# Shaping a minibinder against an immunity repressor

The target is an immunity repressor from Nocardioidaceae, possibly just one domain of it.

Target sequence: MGASKIVNEQEVVGWFAEGKTYAWMSEEYLTKYNIETVPSLWGNFRRRRGLARRITRDDNLIPWFVQPQHRWAYPVAMLRSEARARSGMGNSENTDERLASWKQTLQAANAVVHYDPDTADGFYYVPRLPSDTDIIRQPRLKTTRRKAAD

Starting minibinder: SLEEAIEKFENSYMKEAAKKLIAVLLEYAKNAGIDTSSIPDDIFEDADDEDEVVEVILEIMLYFMNKSEKMSFLKPYYEAAKAKLEKRIAENAQ

Co-folded model of the target and the binder:
């Protein structure tokens, strides 16, 4: 193993594709392997392998690989805030007010959030289909971006 | 000015200098008619090193350029910063 603390590189590549945070990875490494890590370990791994930067805290609410030009769009901000609310991390009072209003707008329009990376805006609100059980249109295929390792 | 904010950030790579650069970019975006309400105060919360701070700044520039042609003046700054980052990544890969 040399000096590397990384036990299974393919596992870590998969975690980046799933949008796991550095804090999550460090806790998983401590729990699973009894290895203490620092955030820079994960950042260096990601950059060396050309993996996309993480922007999400919830695999179900933001399942897409969001292109760089779309990452700061309003729907992404609202989905991040909803994920925080669902996980109990909380938001500011102002953010909670905007989130409530945004969700009411989606509900009134009977709409869900859709992402198409090949469009200028990326994010759209589309009419709900019976298969839409939450506030987003789930992608048909898992979207990932990674560079071939090794 | 934008040039002054970029210079101070590049000399220090500190999150405080990066926050000032973002504030300048936000003012340009607001003057261009872009809704900036999606940009959180804790934009660098998950940026744990200097390169991730740069990546966030690049994403913000790219987002604003994508929203408005009035922001196209950012392009040379975006390209210069991106090239510097790519060079550092390549050097660290060796």
């Amino acid at each position: 193993m040399g000096a590397s603390k990384i036990v299974n590189e393919q596992e870590v590549v998969g975690w980046f594709a799933e949008g796991k945070t550095y804090a999550w990875m460090s806790e998983e490494y401590l729990t699973k392997y009894n290895i203490e890590t620092v955030p820079s370990l994960w950042g260096n791994f990601r950059r060396r392998r050309g993996l996309a930067r993480r922007i999400t805290r919830d695999d179900n609410l933001i399942p897409w690989f969001v292109q760089p030009q779309h990452r700061w769009a309003y729907p992404v901000a609202m989905l991040r805030s909803e994920a925080r609310a669902r996980s109990g991390m909380g938001n500011s009072e102002n953010t909670d007010e905007r989130l409530a209003s945004w969700k009411q707008t989606l509900q009134a329009a009977n709409a869900v959030v859709h992402y198409d990376p090949d469009t200028a805006d990326g994010f759209y609100y589309v009419p709900r289909l019976p298969s839409d059980t939450d506030i987003i249109r789930q992608p048909r295929l898992k979207t990932t971006r990674r560079k071939a390792a090794d | 000015s934008l040039e002054e904010a970029i210079e101070k950030f590049e000399n220090s790579y500190m999150k405080e200098a990066a926050k000032k650069l973002i504030a300048v970019l936000l003012e340009y975006a607001k003057n261009a008619g872009i809704d900036t309400s999606s940009i959180p105060d804790d934009i660098f919360e998950d940026a744990d090193d200097e390169d991730e701070v740069v990546e966030v700044i690049l994403e913000i520039m790219l987002y604003f350029m994508n929203k408005s042609e009035k922001m196209s003046f950012l392009k040379p700054y975006y390209e210069a910063a991106k090239a510097k980052l790519e060079k550092r990544i390549a050097e660290n890969a060796q």

All structures and outcomes here are computed, not measured, and come from evaluating the interface of each predicted complex.

## Along the binder's third helix

The starting design is the initial baseline, and the first candidate applies Glu55Arg and Asn66Tyr to its helix 3. Glu55 forms a salt bridge with target Arg46, while Asn66 rests against target Gln69 and hydrogen-bonds to the backbone of target Ala120. The candidate is a far poorer predicted binder. Arg55 finds no stable partner, and Tyr66 keeps only the Gln69 contact. A positive charge facing arginines is probably unwelcome, though the lost hydrogen bond may also matter.

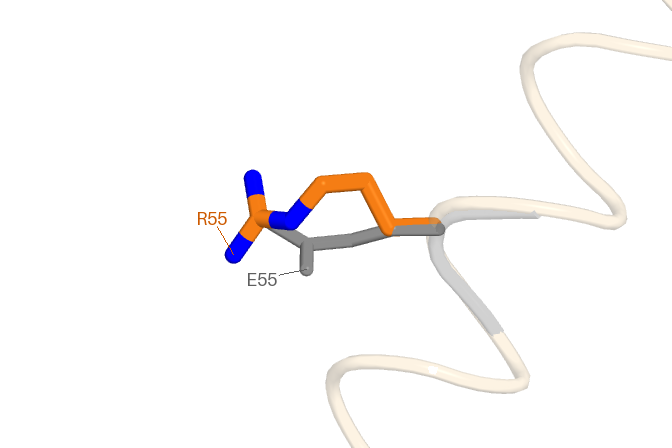
Glu55Arg, with the old side chain gray and the new one orange; target residues, blue in these close-ups, are too distant to appear here. Each close-up shows one of several predicted models, with close polar atoms joined by dashes; the text follows the consensus of the predictions, so the two can differ.

Next come Ile60Val and Leu62Tyr. In the binder, Ile60 lies against the target's Trp72, and Leu62 against its Pro68 and Gln69. This pair is expected to be a much weaker binder. Both new residues keep those partners, but binder Asn66 loses its hydrogen bond to target Ala120. The bulkier tyrosine may shift the helix, or valine may cover the tryptophan less well.

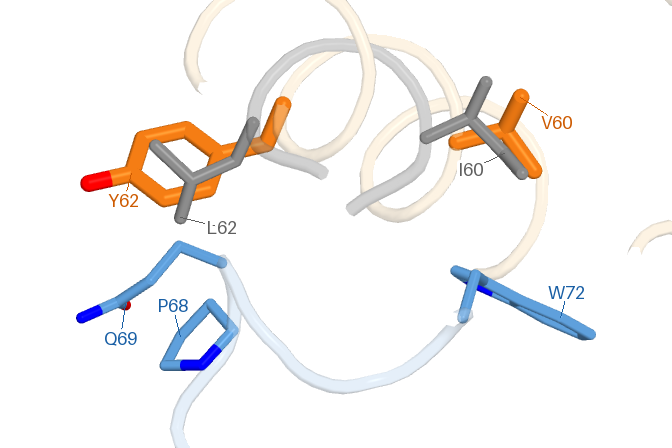
Leu62Tyr and Ile60Val beside target Pro68, Gln69 and Trp72.

Leu62Tyr now appears with Asn66Met, changing both binder residues that meet target Gln69. The result is a far poorer predicted binder. Tyr62 touches Gln69 but not Pro68, and Met66 has no lasting contact, while binder Glu7 newly reaches target Val38 and Ser40. Methionine lacks asparagine's hydrogen-bonding amide, which plausibly contributes.

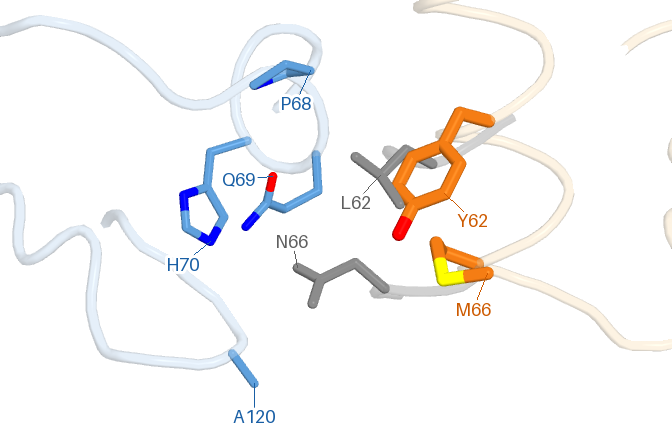
Leu62Tyr and Asn66Met near target Pro68, Gln69, His70 and Ala120.

## Around target Trp72 and its neighboring arginines

The replacements Glu45Leu and Glu59Lys each remove an acid. Glu45, in the binder's loop before helix 3, pairs with target Arg57. Glu59, on the helix, forms salt bridges with the target's Arg53 and Arg71 and hydrogen-bonds to its Trp72. A much weaker binder is expected, and the complex cannot be modelled reliably. Lysine would bring positive charge between arginines, a likely source of repulsion, although leucine also gives up a charge pair.

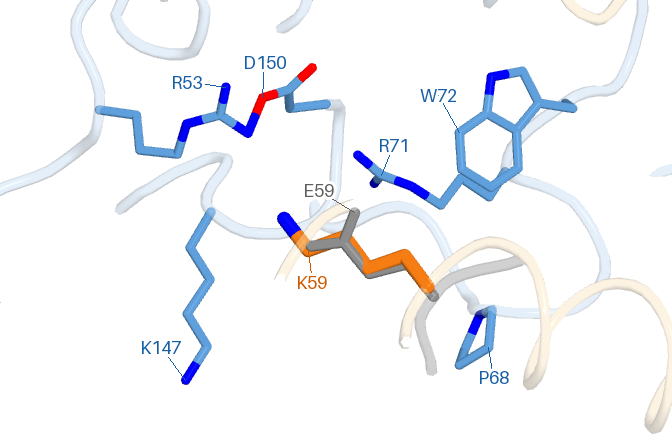
Glu59Lys with target Arg53, Pro68, Arg71 and Trp72.

Ile39Leu and Tyr63Trp alter a loop residue and a helix residue that both contact target Trp72, with Tyr63 also reaching target Ala73. The candidate is a far poorer predicted binder. The new residues still touch Trp72, but the Ala73 contact, binder Glu59's hydrogen bond and binder Leu62's packing disappear, despite new polar contacts from the loop. The larger ring may prevent helix 3 from seating closely.

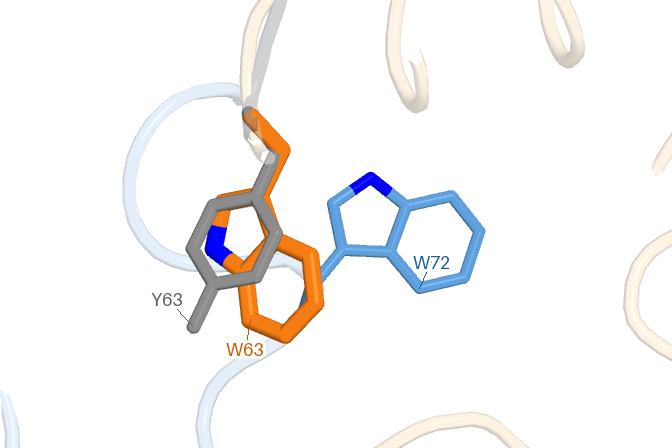
Tyr63Trp beside target Trp72, with the old binder overlaid on the new pose.

## The acidic loop and the start of helix 3

Binder Asp48 sits against target Tyr22, and binder Asp51 forms a salt bridge with target Arg47. With Asp48Glu and Asp51Gly, the design is a better predicted binder, and both replacements enter the baseline. Glu48 contacts the target's Thr21 and Tyr22 and hydrogen-bonds to the Tyr22 backbone, while Gly51 only grazes Arg47. Binder Asp49 now also meets Tyr22, and binder Glu52 meets target Arg53. Glutamate's extra reach and the room left by glycine may together let this segment settle closer.

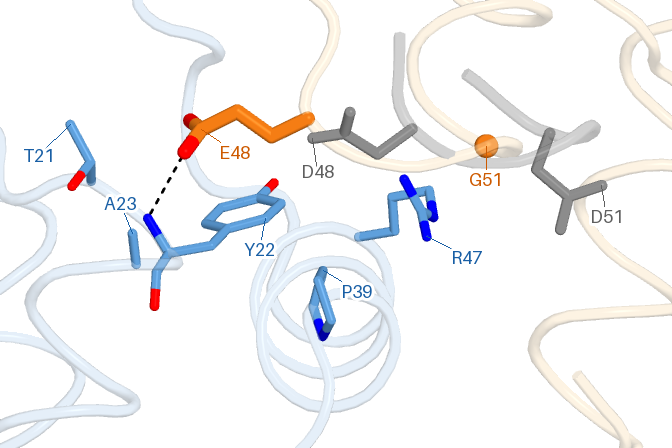
Asp48Glu and Asp51Gly near target Thr21, Tyr22 and Arg47.

In this baseline, binder Glu45 pairs with target Arg84, and Tyr63 still lies on the target's Trp72 and Ala73. Introducing Glu45Lys and Tyr63Val gives what is expected to be a weaker binder. Lys45 sits near the like-charged Arg84, and binder Asp46 switches from target Arg80 to Arg84. Val63 touches Gln69 and Trp72 but misses Ala73. Repulsion and a smaller packing surface are both plausible causes.

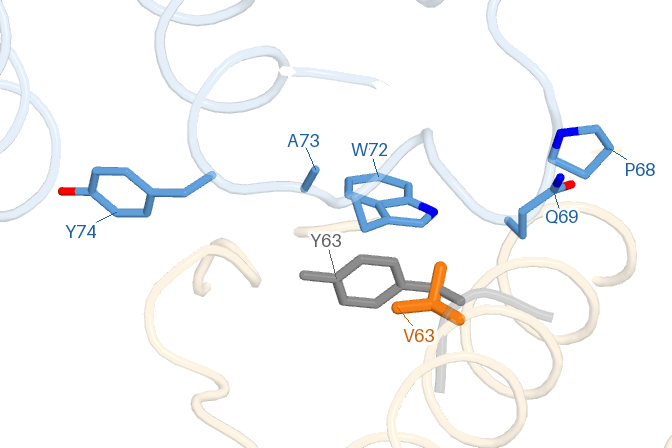
Tyr63Val beside target Gln69, Trp72 and Ala73.

## Helices 3 and 4

Another candidate combines Glu59Lys with Leu85Ala. Glu59 here engages the target's Arg53, Pro68, Arg71 and Trp72, and Leu85, in binder helix 4, leans on target Arg47. This is a far poorer predicted binder, with no trustworthy placement on the target. The same thing happens with Lys59 and a different companion, which points toward the charge reversal without isolating it.

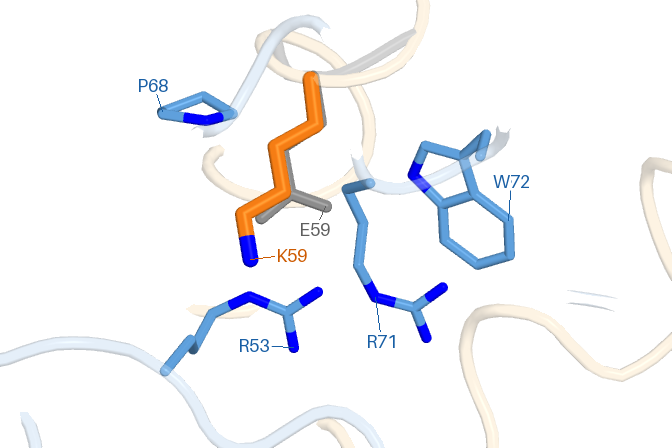
Glu59Lys overlaid on the baseline pose, with target Arg53, Pro68, Arg71 and Trp72.

Glu59Ile, Asn66Tyr, Ile89Trp and Gln94Leu are made together. Glu59 and Asn66 hold the polar contacts already described, Ile89 in helix 4 lies against the target's Arg47 and Arg48, and the terminal Gln94 has no regular partner. The expectation is a much weaker binder, again without a dependable pose. Isoleucine is neutral, so losing the acid at position 59 may be harmful even without repulsion, though the other changes cloud that inference.

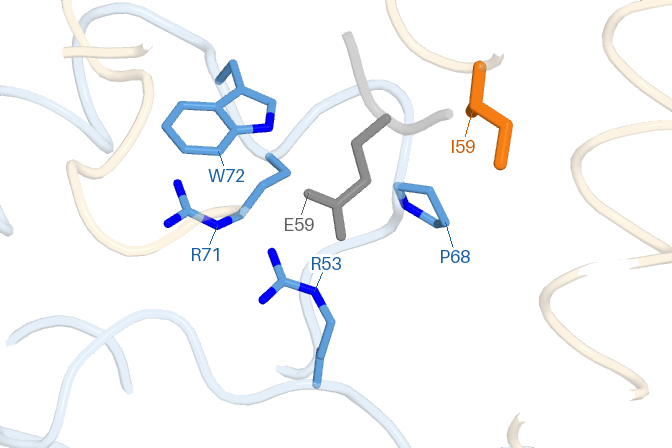
Glu59Ile overlaid on the baseline pose, with target Arg53, Pro68, Arg71 and Trp72.

## The loop and its surroundings

The next set is Glu27Lys, Ile43Pro, Asp46Glu and Glu52Asp. Glu27, in helix 2, has no consistent target contact. In the loop, Ile43 touches target Trp72 and Asp46 pairs with target Arg80. Glu52, in helix 3, hydrogen-bonds to target Tyr22 and rests on target Arg53. The candidate is expected to be a stronger binder and becomes the baseline, carrying all four replacements forward.

Asp52 keeps the old contacts and adds salt bridges to the target's Arg46 and Arg47. Pro43 stays on Trp72, Glu46 only skims the target, and Lys27 remains uninvolved. The shorter acid may be better placed among the arginines, and proline may stiffen the loop, but their contributions cannot be separated.

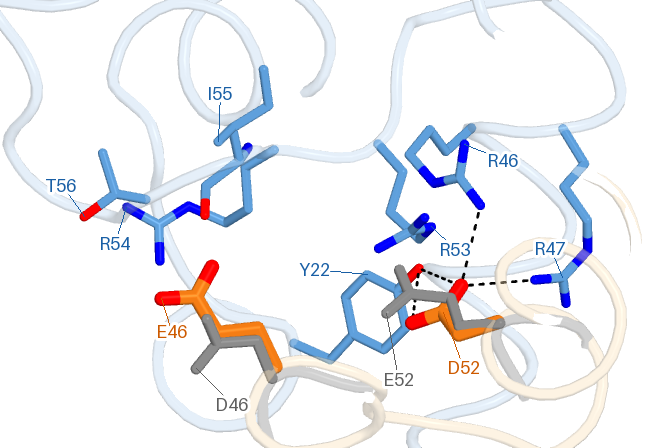
Glu52Asp and Asp46Glu among target Tyr22, Arg46, Arg47, Arg53 and Arg54.

Ser38Arg and Leu62Ile follow. The loop's Ser38 hydrogen-bonds to the backbone of target Trp72 and touches target Tyr74, while Leu62 covers target Pro68 and Gln69. The outcome is a far poorer predicted binder. Arg38 retains only Tyr74, Ile62 only Gln69, and binder Ile39 leaves Trp72. A small hydroxyl probably fits beside this backbone better than a long cation, and isoleucine's different branching may cost the proline contact.

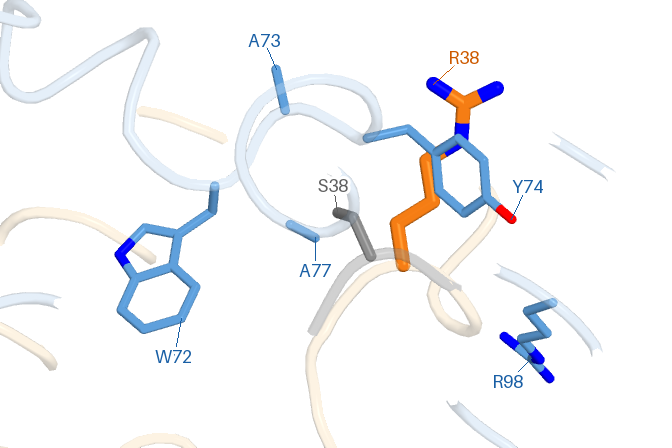
Ser38Arg near target Trp72, Ala73, Tyr74 and Arg98.

Glu48Lys, Asp49Glu, Asp52Tyr and Ile89Phe change the binder's three acids around target Tyr22, along with the isoleucine on the target's Arg47 and Arg48. Asp49 and Asp52 also pair with Arg47. This design is expected to be a weaker binder. None of the new residues contacts Tyr22. Glu49 preserves its salt bridge, but Lys48 disengages, Tyr52 keeps only target Arg53, and Phe89 only Arg47. Losing the polar network around Tyr22 is a likely explanation.

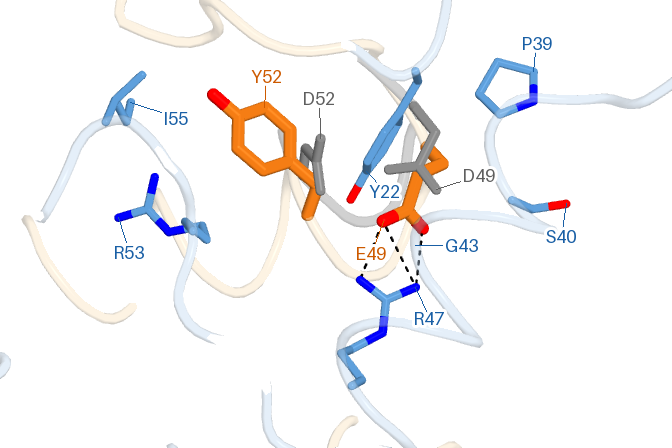
Asp49Glu and Asp52Tyr near target Tyr22, Pro39, Ser40, Arg47 and Arg53.

## Across the binding face

Consider Glu45Asp, Ile60Phe, Tyr63Lys and Ile89Val. Glu45 pairs with target Arg84, Ile60 and Tyr63 flank target Trp72, and Ile89 meets target Arg47 and Arg48. Together they yield a poorer predicted binder. Asp45 moves to target Arg80, and Phe60 and Val89 keep their partners, but Lys63 hardly reaches Trp72. Binder Ile39 and Leu62 also lose their packing, so new hydrogen bonds from binder Asp41 apparently cannot offset a looser hydrophobic patch.

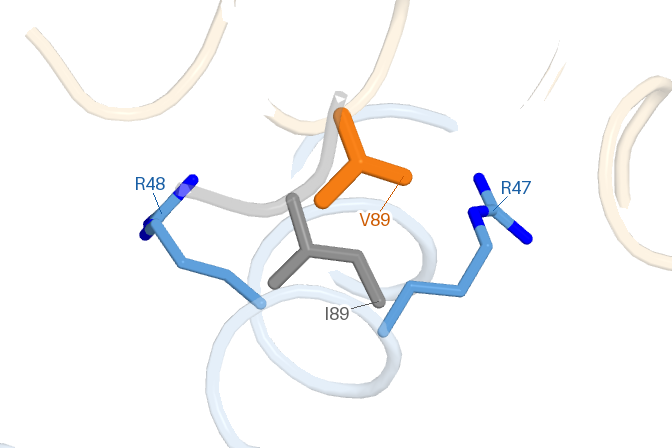
Ile89Val against target Arg47 and Arg48.

Ile39Leu, Asp49Trp, Glu59Ile and Asn66Tyr span the interface. The original residues contact, respectively, the target's Trp72, its Tyr22 and Arg47 patch, its Arg53 and Arg71, and its Gln69 and Ala120. The candidate is expected to be a far weaker binder, and its position on the target is unresolved. Trading acids for hydrophobic groups probably leaves the arginines without suitable partners.

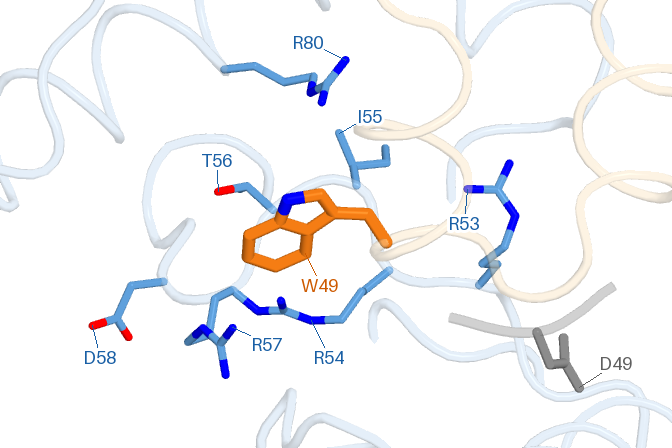
Asp49Trp overlaid on the baseline pose, with target Arg53, Arg54, Arg57 and Arg80.

Glu3Ala in helix 1 and Glu50Ala in helix 3 replace acids with no persistent target contact. The result is about as good a predicted binder as the baseline, which is retained. Ala3 brushes target Val38, Ala50 stays free, and binder Glu7 gains contacts with target Val38, Pro39 and Ser40. An acid's location seems to matter more than the binder's net charge.

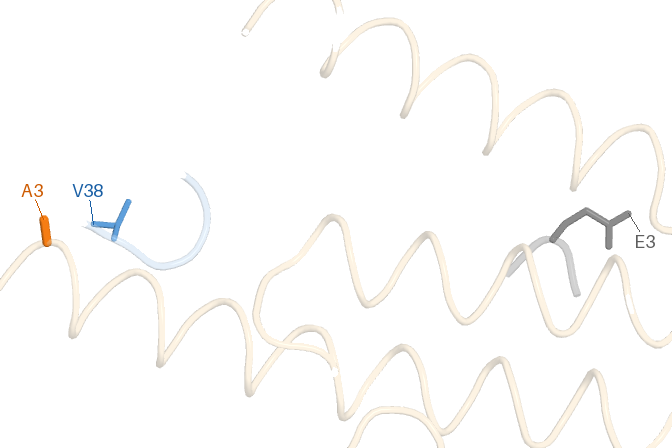
Glu3Ala near target Val38, with the old binder overlaid on the new pose.

Then come Glu46Met, Glu48Arg, Asp52Arg and Leu62Ser. Glu46 is only lightly engaged, Glu48 and Asp52 hydrogen-bond to target Tyr22, Asp52 also pairs with target Arg46 and Arg47, and Leu62 sits on target Pro68 and Gln69. This is a much poorer predicted binder, for which no credible complex emerges. The added arginines likely repel the target's own, while serine offers little packing surface.

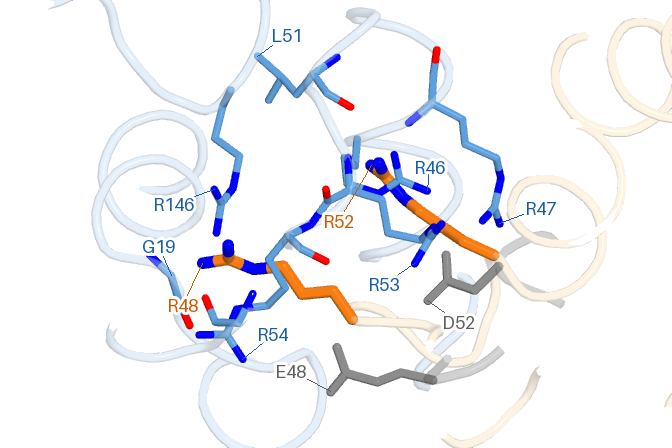
Glu48Arg and Asp52Arg overlaid on the baseline pose, with target Arg46, Arg47, Arg53 and Arg54.

Ile39Phe and Ile60Leu, at residues touching target Trp72, are combined with Gly51Glu and Leu85Glu, at residues that skim and lean on target Arg47, respectively. A far weaker binder is expected. Phe39 and Leu60 still meet Trp72, and Glu51 contacts Arg47 without a salt bridge. Glu85 disengages, and binder Ser38 loses its hydrogen bond, although binder Glu46 and Glu55 gain arginine partners. Disturbed packing may outweigh the extra charge pairing.

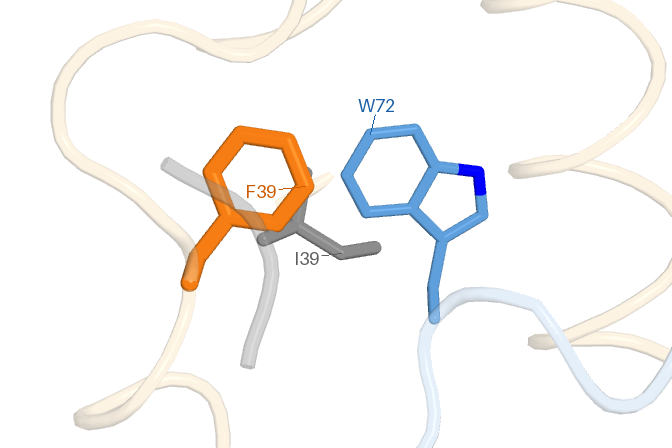
Ile39Phe beside target Trp72.

## What the target wants

The best design overall carries Glu27Lys, Ile43Pro, Asp46Glu, Asp48Glu, Asp51Gly and Glu52Asp. It is a better predicted binder than the start, and its interface is modelled with confidence.

Final sequence: SLEEAIEKFENSYMKEAAKKLIAVLLKYAKNAGIDTSSIPDDPFEEAEDEGDVVEVILEIMLYFMNKSEKMSFLKPYYEAAKAKLEKRIAENAQ

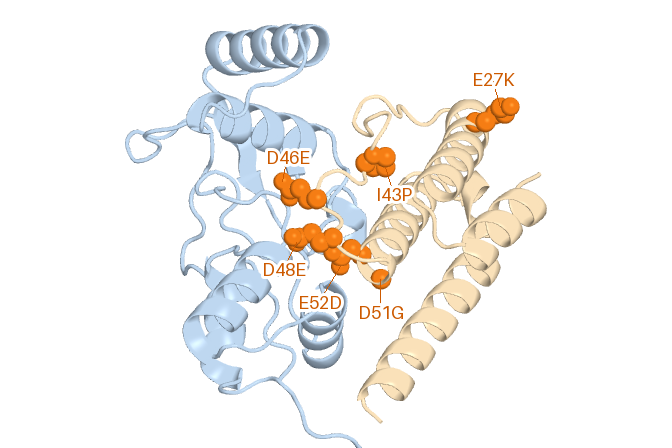
The final complex, with the target pale blue, the binder pale orange and the side chains that differ from the start as orange spheres.

The predictions favor well-placed acids against this arginine-rich surface. Binder Asp49, Asp52 and Glu55 serve the target's Arg46 and Arg47 patch, Glu45 pairs with its Arg84, and Glu59 links its Arg53, Arg71 and Trp72. Around target Tyr22, they favor binder Glu48 and Asp52 as hydrogen-bonding partners, with a small Gly51 nearby.

They also favor a close-fitting, largely hydrophobic pocket for target Trp72, built from binder Ile39, Pro40, Pro43, Val56, Ile60 and Tyr63. Binder Leu62 covers target Pro68 and Gln69, while Leu85 and Ile89 lie along target Arg47. Small polar residues at binder positions 38 and 66 supply hydrogen bonds to the target backbone.

The predictions argue against putting positive or hydrophobic side chains in place of the engaged acids, especially Glu59, and against reshaping the residues around Trp72 and Gln69 at binder positions 38, 39, 60, 62, 63 and 66. Since every candidate combines replacements, these preferences are firmer for each patch than for any single residue.